# Shaping a minibinder for a DUF86 domain-containing protein

Target, a DUF86 domain-containing protein from a Dehalococcoidia bacterium: MYNNQRDWRLRLSDIRDSAEKVLRYVQGMDFDTFSQDQRTIDAVIRNFEIIGEAARHVPDEFKSAHSHISWRETTRMRNRLIHGYFGVNVAIVWDTIVNDLPPLLSSIRELVESHPYTTDHN

Starting minibinder: SIRRRIVAIMLRRMKELVKRLGGDVDPFAAVIESSSGNPVDILEDAFDYVMSVVNKSKSKVTDEDFKLLLSFSRAKRFLRRLEDAEDFERLV

Predicted structure:
Amino acid sequence: MYNNQRDWRLRLSDIRDSAEKVLRYVQGMDFDTFSQDQRTIDAVIRNFEIIGEAARHVPDEFKSAHSHISWRETTRMRNRLIHGYFGVNVAIVWDTIVNDLPPLLSSIRELVESHPYTTDHN
Amino acid sequence: SIRRRIVAIMLRRMKELVKRLGGDVDPFAAVIESSSGNPVDILEDAFDYVMSVVNKSKSKVTDEDFKLLLSFSRAKRFLRRLEDAEDFERLV
Repeated sequence: MYNNQRDWRLRLSDIRDSAEKVLRYVQGMDFDTFSQDQRTIDAVIRNFEIIGEAARHVPDEFKSAHSHISWRETTRMRNRLIHGYFGVNVAIVWDTIVNDLPPLLSSIRELVESHPYTTDHN
Repeated sequence: SIRRRIVAIMLRRMKELVKRLGGDVDPFAAVIESSSGNPVDILEDAFDYVMSVVNKSKSKVTDEDFKLLLSFSRAKRFLRRLEDAEDFERLV
């Protein structure tokens, strides 16, 4: 809803929480360990879908004001996981976790913290 | 510009992969034309289409094809980060 600013803050929190989950799930793993752990791969896939869906619902005006985040790629994050069963396809997933997710999480955390929206006048 | 030339090379290689996998290249061109016109956005849309062809042609996909797909993903990331750096300089 346009006048519901709590909605888009909640969507930012969804992105943050799911990115944190993915990084926690793979903590201490290397690629070889990750690639053999189908349960973790499946959990990552679900969280990539959550991140993409949440990003789709962030208002376009907000996305334009914070264009240092690639909202287009974030919204489409699950597209990197079409197969999930090929070694190289898992490598694309792993590459995303290691190289794309940490900068995204850092930026999203800042946005969540720096938007002190309340019902009170500020 | 060098960025536009890199994008063109990548799109050509993506098209060649689609052809080799037996995919239809007419939708590939249409996806490119419907994109925002920003070169990196065009690559993202083209990559999504390539992945859809890969999904439909799983039995034809080789290890070399997957290495190529990974290289596309990494080049896309590099070009996006370069674009962001240029955007930051314009704001300063």

All structures here, and all verdicts on whether a change helps binding, are computed rather than measured.

## The binder's C-terminal end and acidic patch

Problem: Round 1 makes Asp87Glu in the binder's helix 4, where Asp87 has no lasting target contact. Relative to the parent (the best design so far), is the variant a tighter or looser binder?

Solution: Looser, by prediction. Its placement becomes uncertain, and the contacts do not explain why.

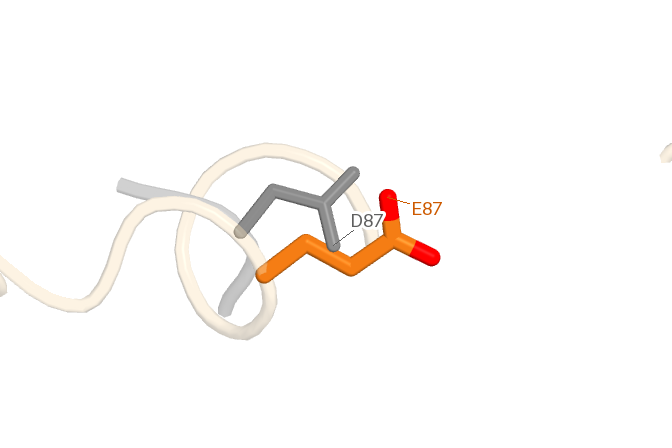
Asp87Glu, with the old side chain gray and the new one orange; target residues, blue in close-ups, are too distant to appear here. Each close-up shows one of several predicted models, with close polar atoms joined by dashes; the text counts only contacts that most of the models share.

Problem: Round 2 makes Glu44Ser in helix 3. Glu44 rests against the target's Arg72 and like-charged Glu73. Is the variant a weaker or stronger partner?

Solution: Weaker, the prediction suggests. No reliable bound arrangement emerges. Serine removes a repulsion but may be too short to preserve the packing.

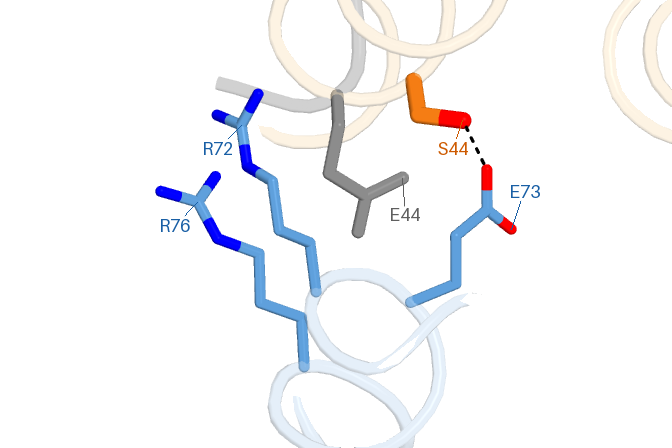
Glu44Ser with target Arg72, Glu73 and Arg76.

Problem: Round 3 tries Asp45Tyr+Asp48Ile in helix 3. Both aspartates form salt bridges with target Arg76; Asp45 also pairs with target Arg72, and Asp48 hydrogen-bonds to target Asn79. Is this a gain or a loss for binding?

Solution: A large predicted loss. The binder finds no convincing position, probably because neutral side chains cannot balance the arginines, though the two changes' effects cannot be separated.

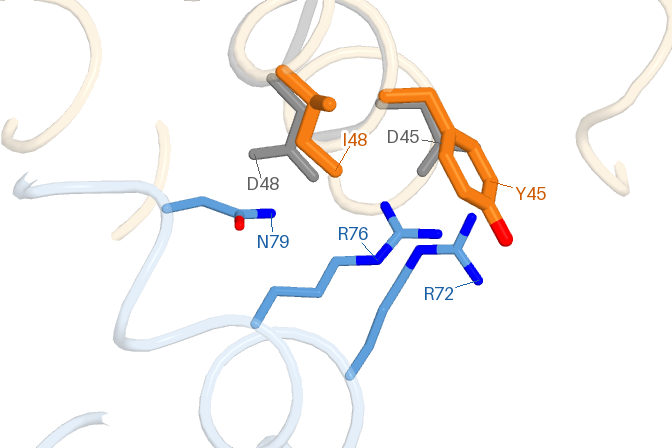
Asp45Tyr+Asp48Ile overlaid on the parent's pose, with target Arg72, Arg76 and Asn79.

## Around the target's Phe86 loop

Problem: Round 4 tries Lys58Arg+Arg77Phe. Lys58, in a binder loop, lies against target His83 and Phe86. Arg77, in helix 4, bridges to target Asp95 and Asp100. Would the pair tighten or loosen the grip?

Solution: Loosen it greatly, as modelled. The complex is poorly defined. The first change keeps its charge, so losing Arg77's salt bridges is the likelier cause, although neither change is tested alone.

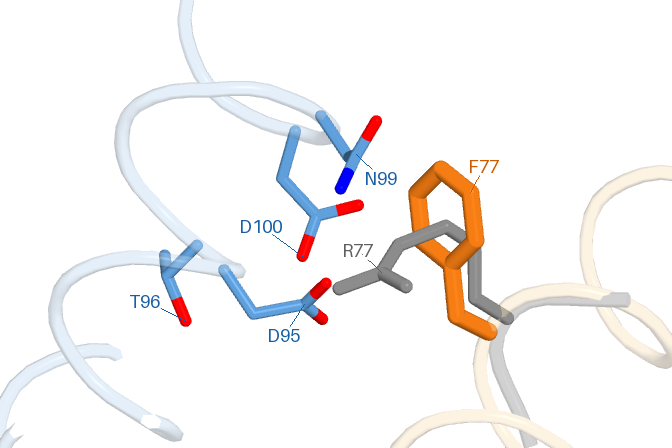
Arg77Phe overlaid on the parent's pose, with target Asp95, Thr96, Asn99 and Asp100.

Problem: Round 5 makes Phe66Tyr in helix 4, where Phe66 nestles against target Phe86, Val88 and Asn89. Which bin fits: stronger binder, weaker binder or no change?

Solution: A much weaker predicted binder. Its contacts cannot be assigned reliably. This partly nonpolar spot may lack room for a hydroxyl on the ring's tip.

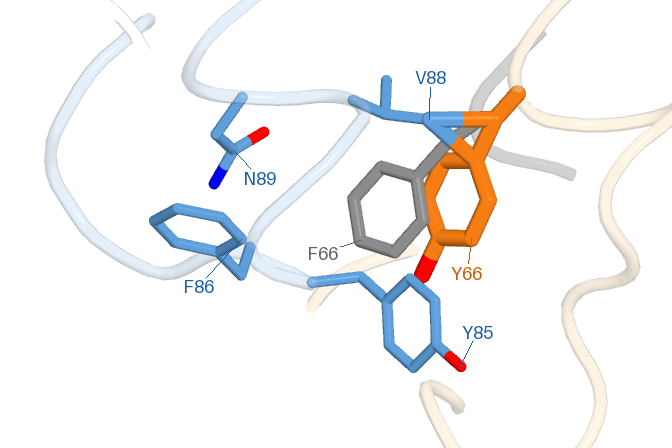
Phe66Tyr with target Tyr85, Phe86, Val88 and Asn89.

Problem: Round 6 tries Phe66Gln+Asp84Leu, replacing that same ring and a helix 4 aspartate with no regular target partner. Would you expect this to help the binder engage?

Solution: Yes, it is predicted to help, and the variant becomes the parent. Gln66 touches target Val88, while Leu84 reaches target His68, Ile69 and Ser70. Other contacts shift, with binder Met51 leaving target Ile82. Leucine plausibly extends the interface with nonpolar packing, but neither change can take sole credit.

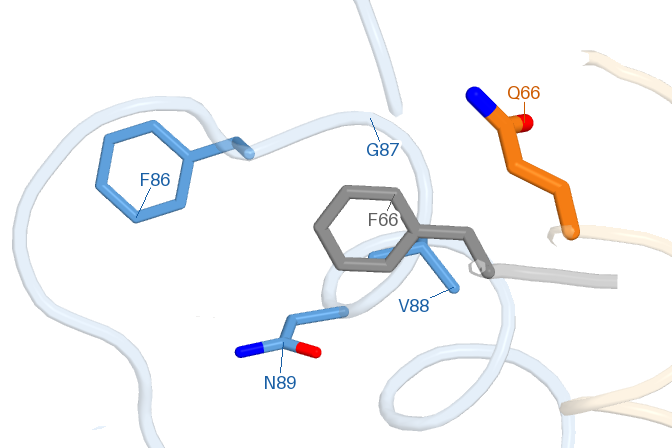
Phe66Gln with target Phe86, Gly87, Val88 and Asn89.

Problem: Round 7 makes Gln66Trp, replacing the glutamine beside target Val88. Is the variant a tighter or looser binder than its new parent?

Solution: Far looser, by prediction. No dependable docking results. Together with the tyrosine outcome, this suggests that rings larger than phenylalanine's crowd the site.

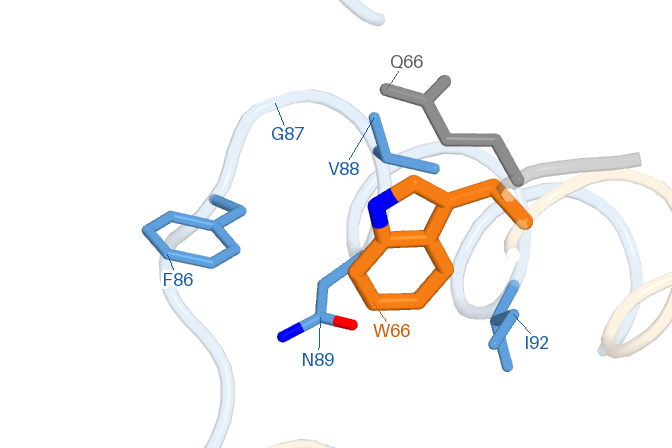
Gln66Trp with target Phe86, Gly87, Val88, Asn89 and Ile92.

Problem: Round 8 makes Asn55Tyr in helix 3, where Asn55 now hydrogen-bonds to target Asn89. Is the variant a weaker or stronger partner?

Solution: Apparently neither, as computed, so the parent stays. Tyr55 hydrogen-bonds to the backbone of target His83 and lies against target Gly84 and Phe86. These gains may only offset the contacts given up, including the original hydrogen bond.

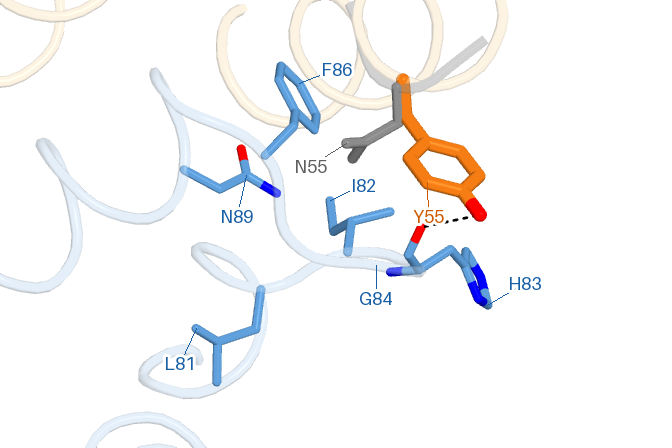
Asn55Tyr with target residues including His83, Gly84, Phe86 and Asn89.

## The target's charged helices

Problem: Round 9 makes Glu44Lys. In this parent, Glu44 forms a salt bridge with target Arg72 while adjoining target Glu73. Is reversing its charge a gain or a loss?

Solution: A heavy loss in predicted binding. The binder's position is unresolved. Lysine might suit Glu73, but repulsion from the target's nearby arginines probably outweighs that.

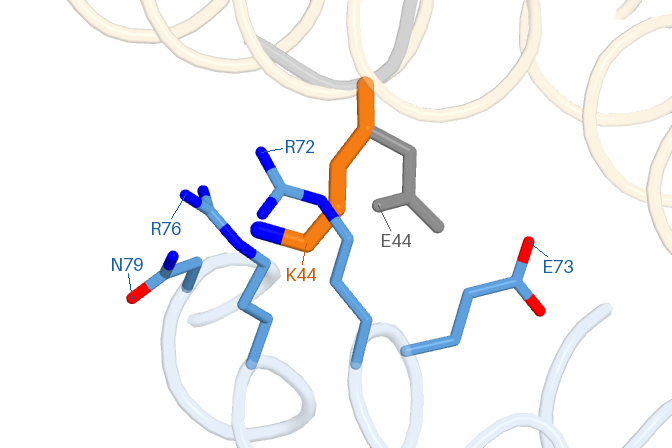
Glu44Lys overlaid on the parent's pose, with target Arg72, Glu73, Arg76 and Asn79.

Problem: Round 10 makes Arg77Trp. Arg77 pairs with target Asp95 and Asp100 and leans on target Asn99. Would the change tighten or loosen the grip?

Solution: Loosen it sharply, according to the prediction. No trustworthy complex forms. This single change supports the suspicion from round 4: an aromatic ring seems a poor substitute for a positive charge between two carboxylates.

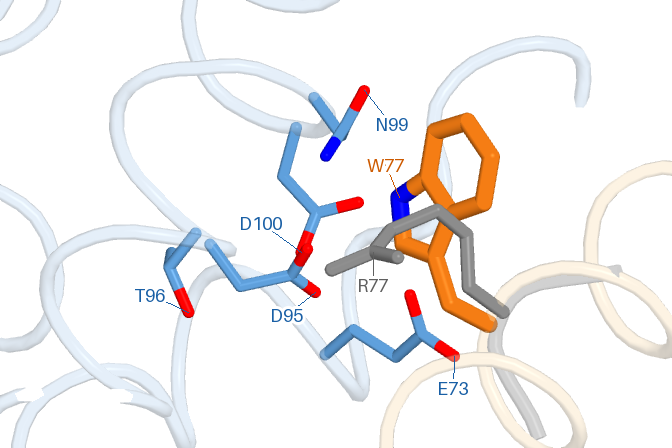
Arg77Trp overlaid on the parent's pose, with target Glu73, Asp95, Thr96, Asn99 and Asp100.

Problem: Round 11 makes Leu70Phe in helix 4, where Leu70 sits against target Asp95. Does it belong under stronger binder, weaker binder or no change?

Solution: Weaker binder, as modelled. The new contacts are uncertain, but a rigid ring may fit against the target helix less easily than leucine does.

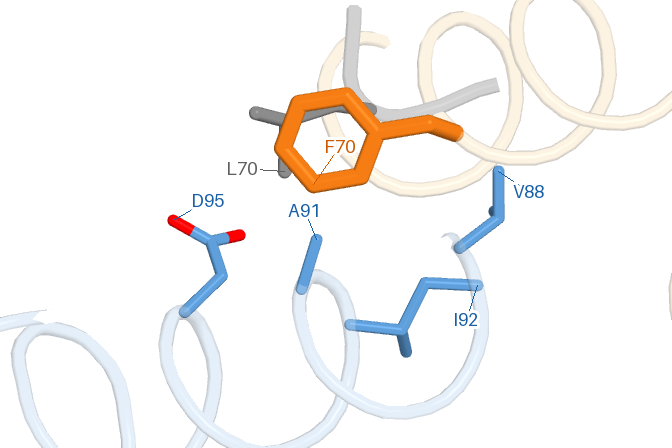
Leu70Phe with target Val88, Ala91, Ile92 and Asp95.

Problem: Round 12 makes Ser73Arg in helix 4, where Ser73 only grazes target Ile92 and Asp95. Would you expect this to help engagement?

Solution: Yes, predicted binding improves, and the change is carried forward. Arg73 forms salt bridges with target Asp95 and Asp100, hydrogen-bonds to target Thr96 and lies along target Ile92. Reaching this acidic patch apparently outweighs both the nearness of target Arg80 and the loss of binder Arg74's bridge to Asp95.

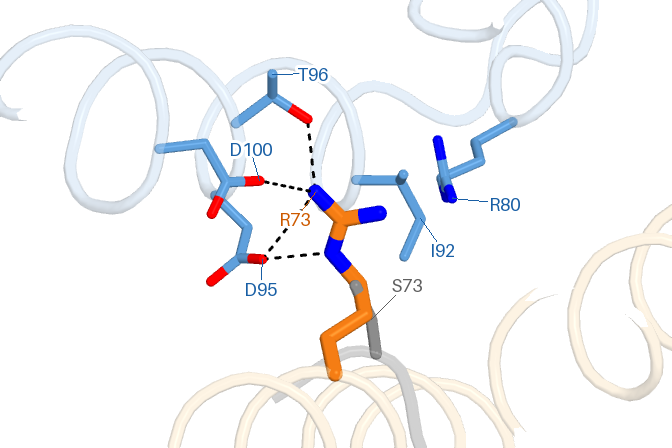
Ser73Arg with target Arg80, Ile92, Asp95, Thr96 and Asp100.

Problem: Round 13 tries Asp48Phe+Lys56Glu in helix 3. Asp48 pairs with target Arg76, while Lys56 just brushes target Phe86. Is the variant tighter or looser than the parent?

Solution: Much looser, as computed. It has no clear binding mode. Removing Asp48's salt bridge is a plausible cause, though the charge reversal at position 56 may contribute.

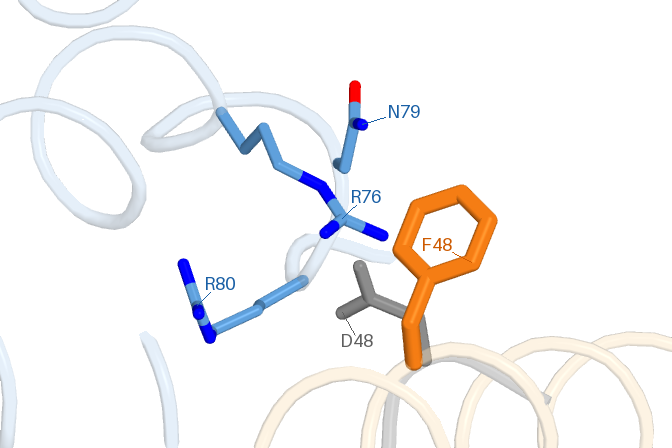
Asp48Phe overlaid on the parent's pose, with target Arg76, Asn79 and Arg80.

Problem: Round 14 makes Glu44Leu. Glu44 still bridges to target Arg72 and presses against like-charged target Glu73. Is the variant a weaker or stronger partner?

Solution: Stronger, the prediction suggests, and it becomes the parent. Leu44 rests against target Glu73, and binder Met51 and Lys58 gain contact with target Ile92 and Phe86, respectively. Leucine probably relieves the repulsion while keeping the bulk that serine lacks and avoiding lysine's charge, although those two were tried on earlier parents.

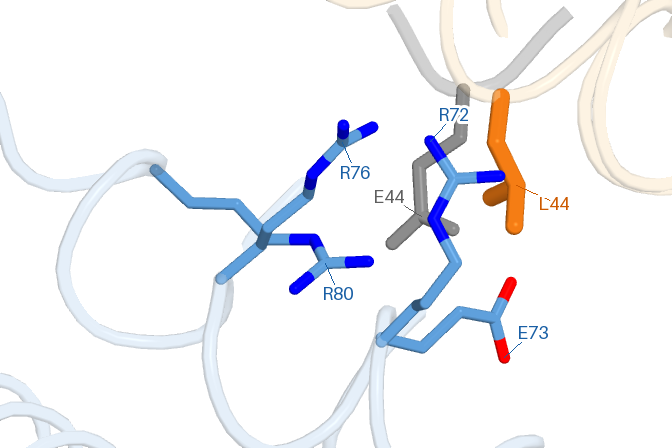
Glu44Leu with target Arg72, Glu73, Arg76 and Arg80.

Problem: Round 15 tries Asp48Tyr+Arg77Asn. Asp48 pairs with target Arg76, and Arg77 with target Asp95 and Asp100. Is this a gain or a loss, in your view?

Solution: A large computed loss. The binder cannot be placed with confidence. Both helices lose a complementary charge, which likely explains the result, but each change's share is unknown.

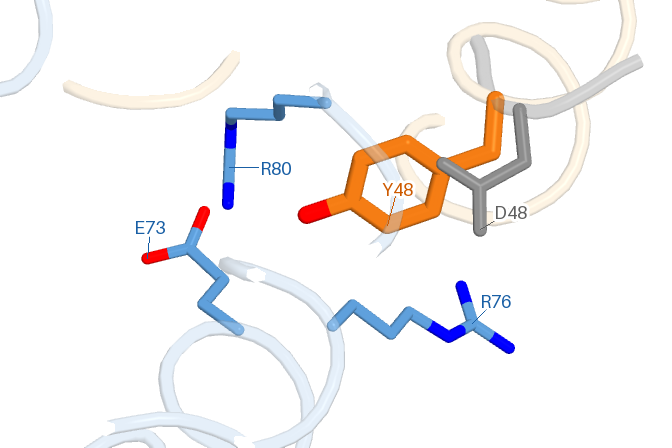
Asp48Tyr overlaid on the parent's pose, with target Glu73, Arg76 and Arg80.

## Helix 3 near the target's Arg80

Problem: Round 16 makes Ser52Lys, at a binder position without a consistent target contact. Would it tighten or loosen the grip?

Solution: Likely neither, by prediction, and the parent is kept. Lys52 touches target Arg80, while binder Asp48 loses its packing against target Arg76. Repulsion between the positive side chains may cancel any benefit of the new contact.

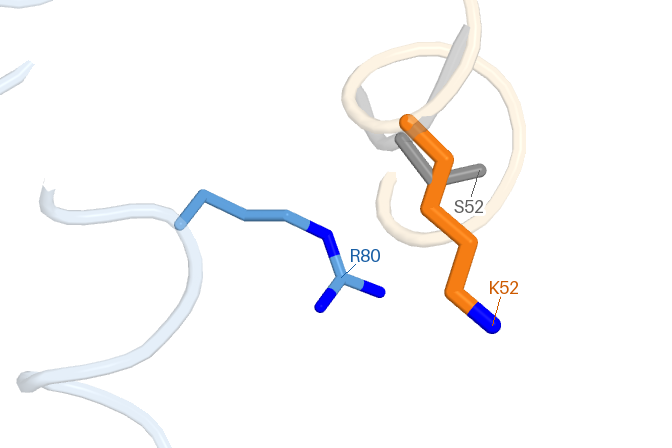
Ser52Lys with target Arg80.

Problem: Round 17 makes Met51Tyr, where Met51 lies against target Ile92. How would you sort it: stronger binder, weaker binder or no change?

Solution: Weaker binder, as predicted, so methionine stays. Tyr51 meets target Arg80 instead, and binder Asp41, Asn55 and Lys58 each lose an interaction. Flexible, nonpolar methionine probably suits Ile92, whereas the ring may nudge helix 3 out of place.

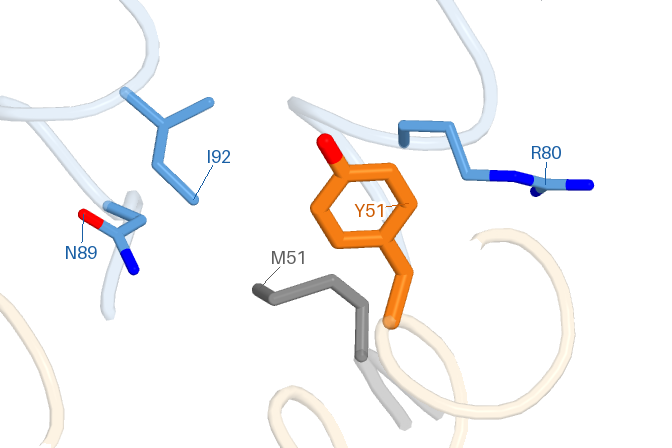
Met51Tyr with target Arg80, Asn89 and Ile92.

## The whole interface

The best design carries Glu44Leu+Phe66Gln+Ser73Arg+Asp84Leu and is predicted to bind far better than the starting minibinder.

Its sequence: SIRRRIVAIMLRRMKELVKRLGGDVDPFAAVIESSSGNPVDILLDAFDYVMSVVNKSKSKVTDEDQKLLLSFRRAKRFLRRLELAEDFERLV

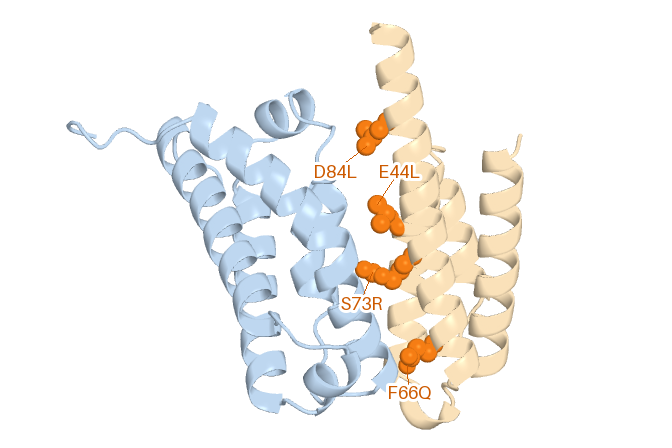
The final complex, with the target pale blue, the binder pale orange and side chains that differ from the start as orange spheres.

The predictions favor a binder that matches two oppositely charged patches. On helix 3, Asp41, Asp45 and Asp48 face the target's Arg72 and Arg76. On helix 4, the long, positive Arg73 and Arg77 both reach target Asp95 and Asp100. Nearby, target Glu73 pairs with binder Lys76 and is best accompanied by an uncharged, medium-sized leucine at binder position 44.

Around these charges, the predictions favor moderately sized side chains: Met51 against target Ile92, Leu70 against target Asp95, and the jointly introduced Gln66 and Leu84 against target Val88 and His68, respectively. Extra contacts from tyrosine at binder position 55 or lysine at 52 bring no computed advantage.

The predictions argue against serine or lysine at binder position 44, glutamate at 87, tyrosine or tryptophan at 66, tyrosine at 51 and phenylalanine at 70. Most consistently, they favor keeping the salt bridges of Asp48 and Arg77: every variant replacing either is predicted to bind far worse, although only Arg77 is tested on its own.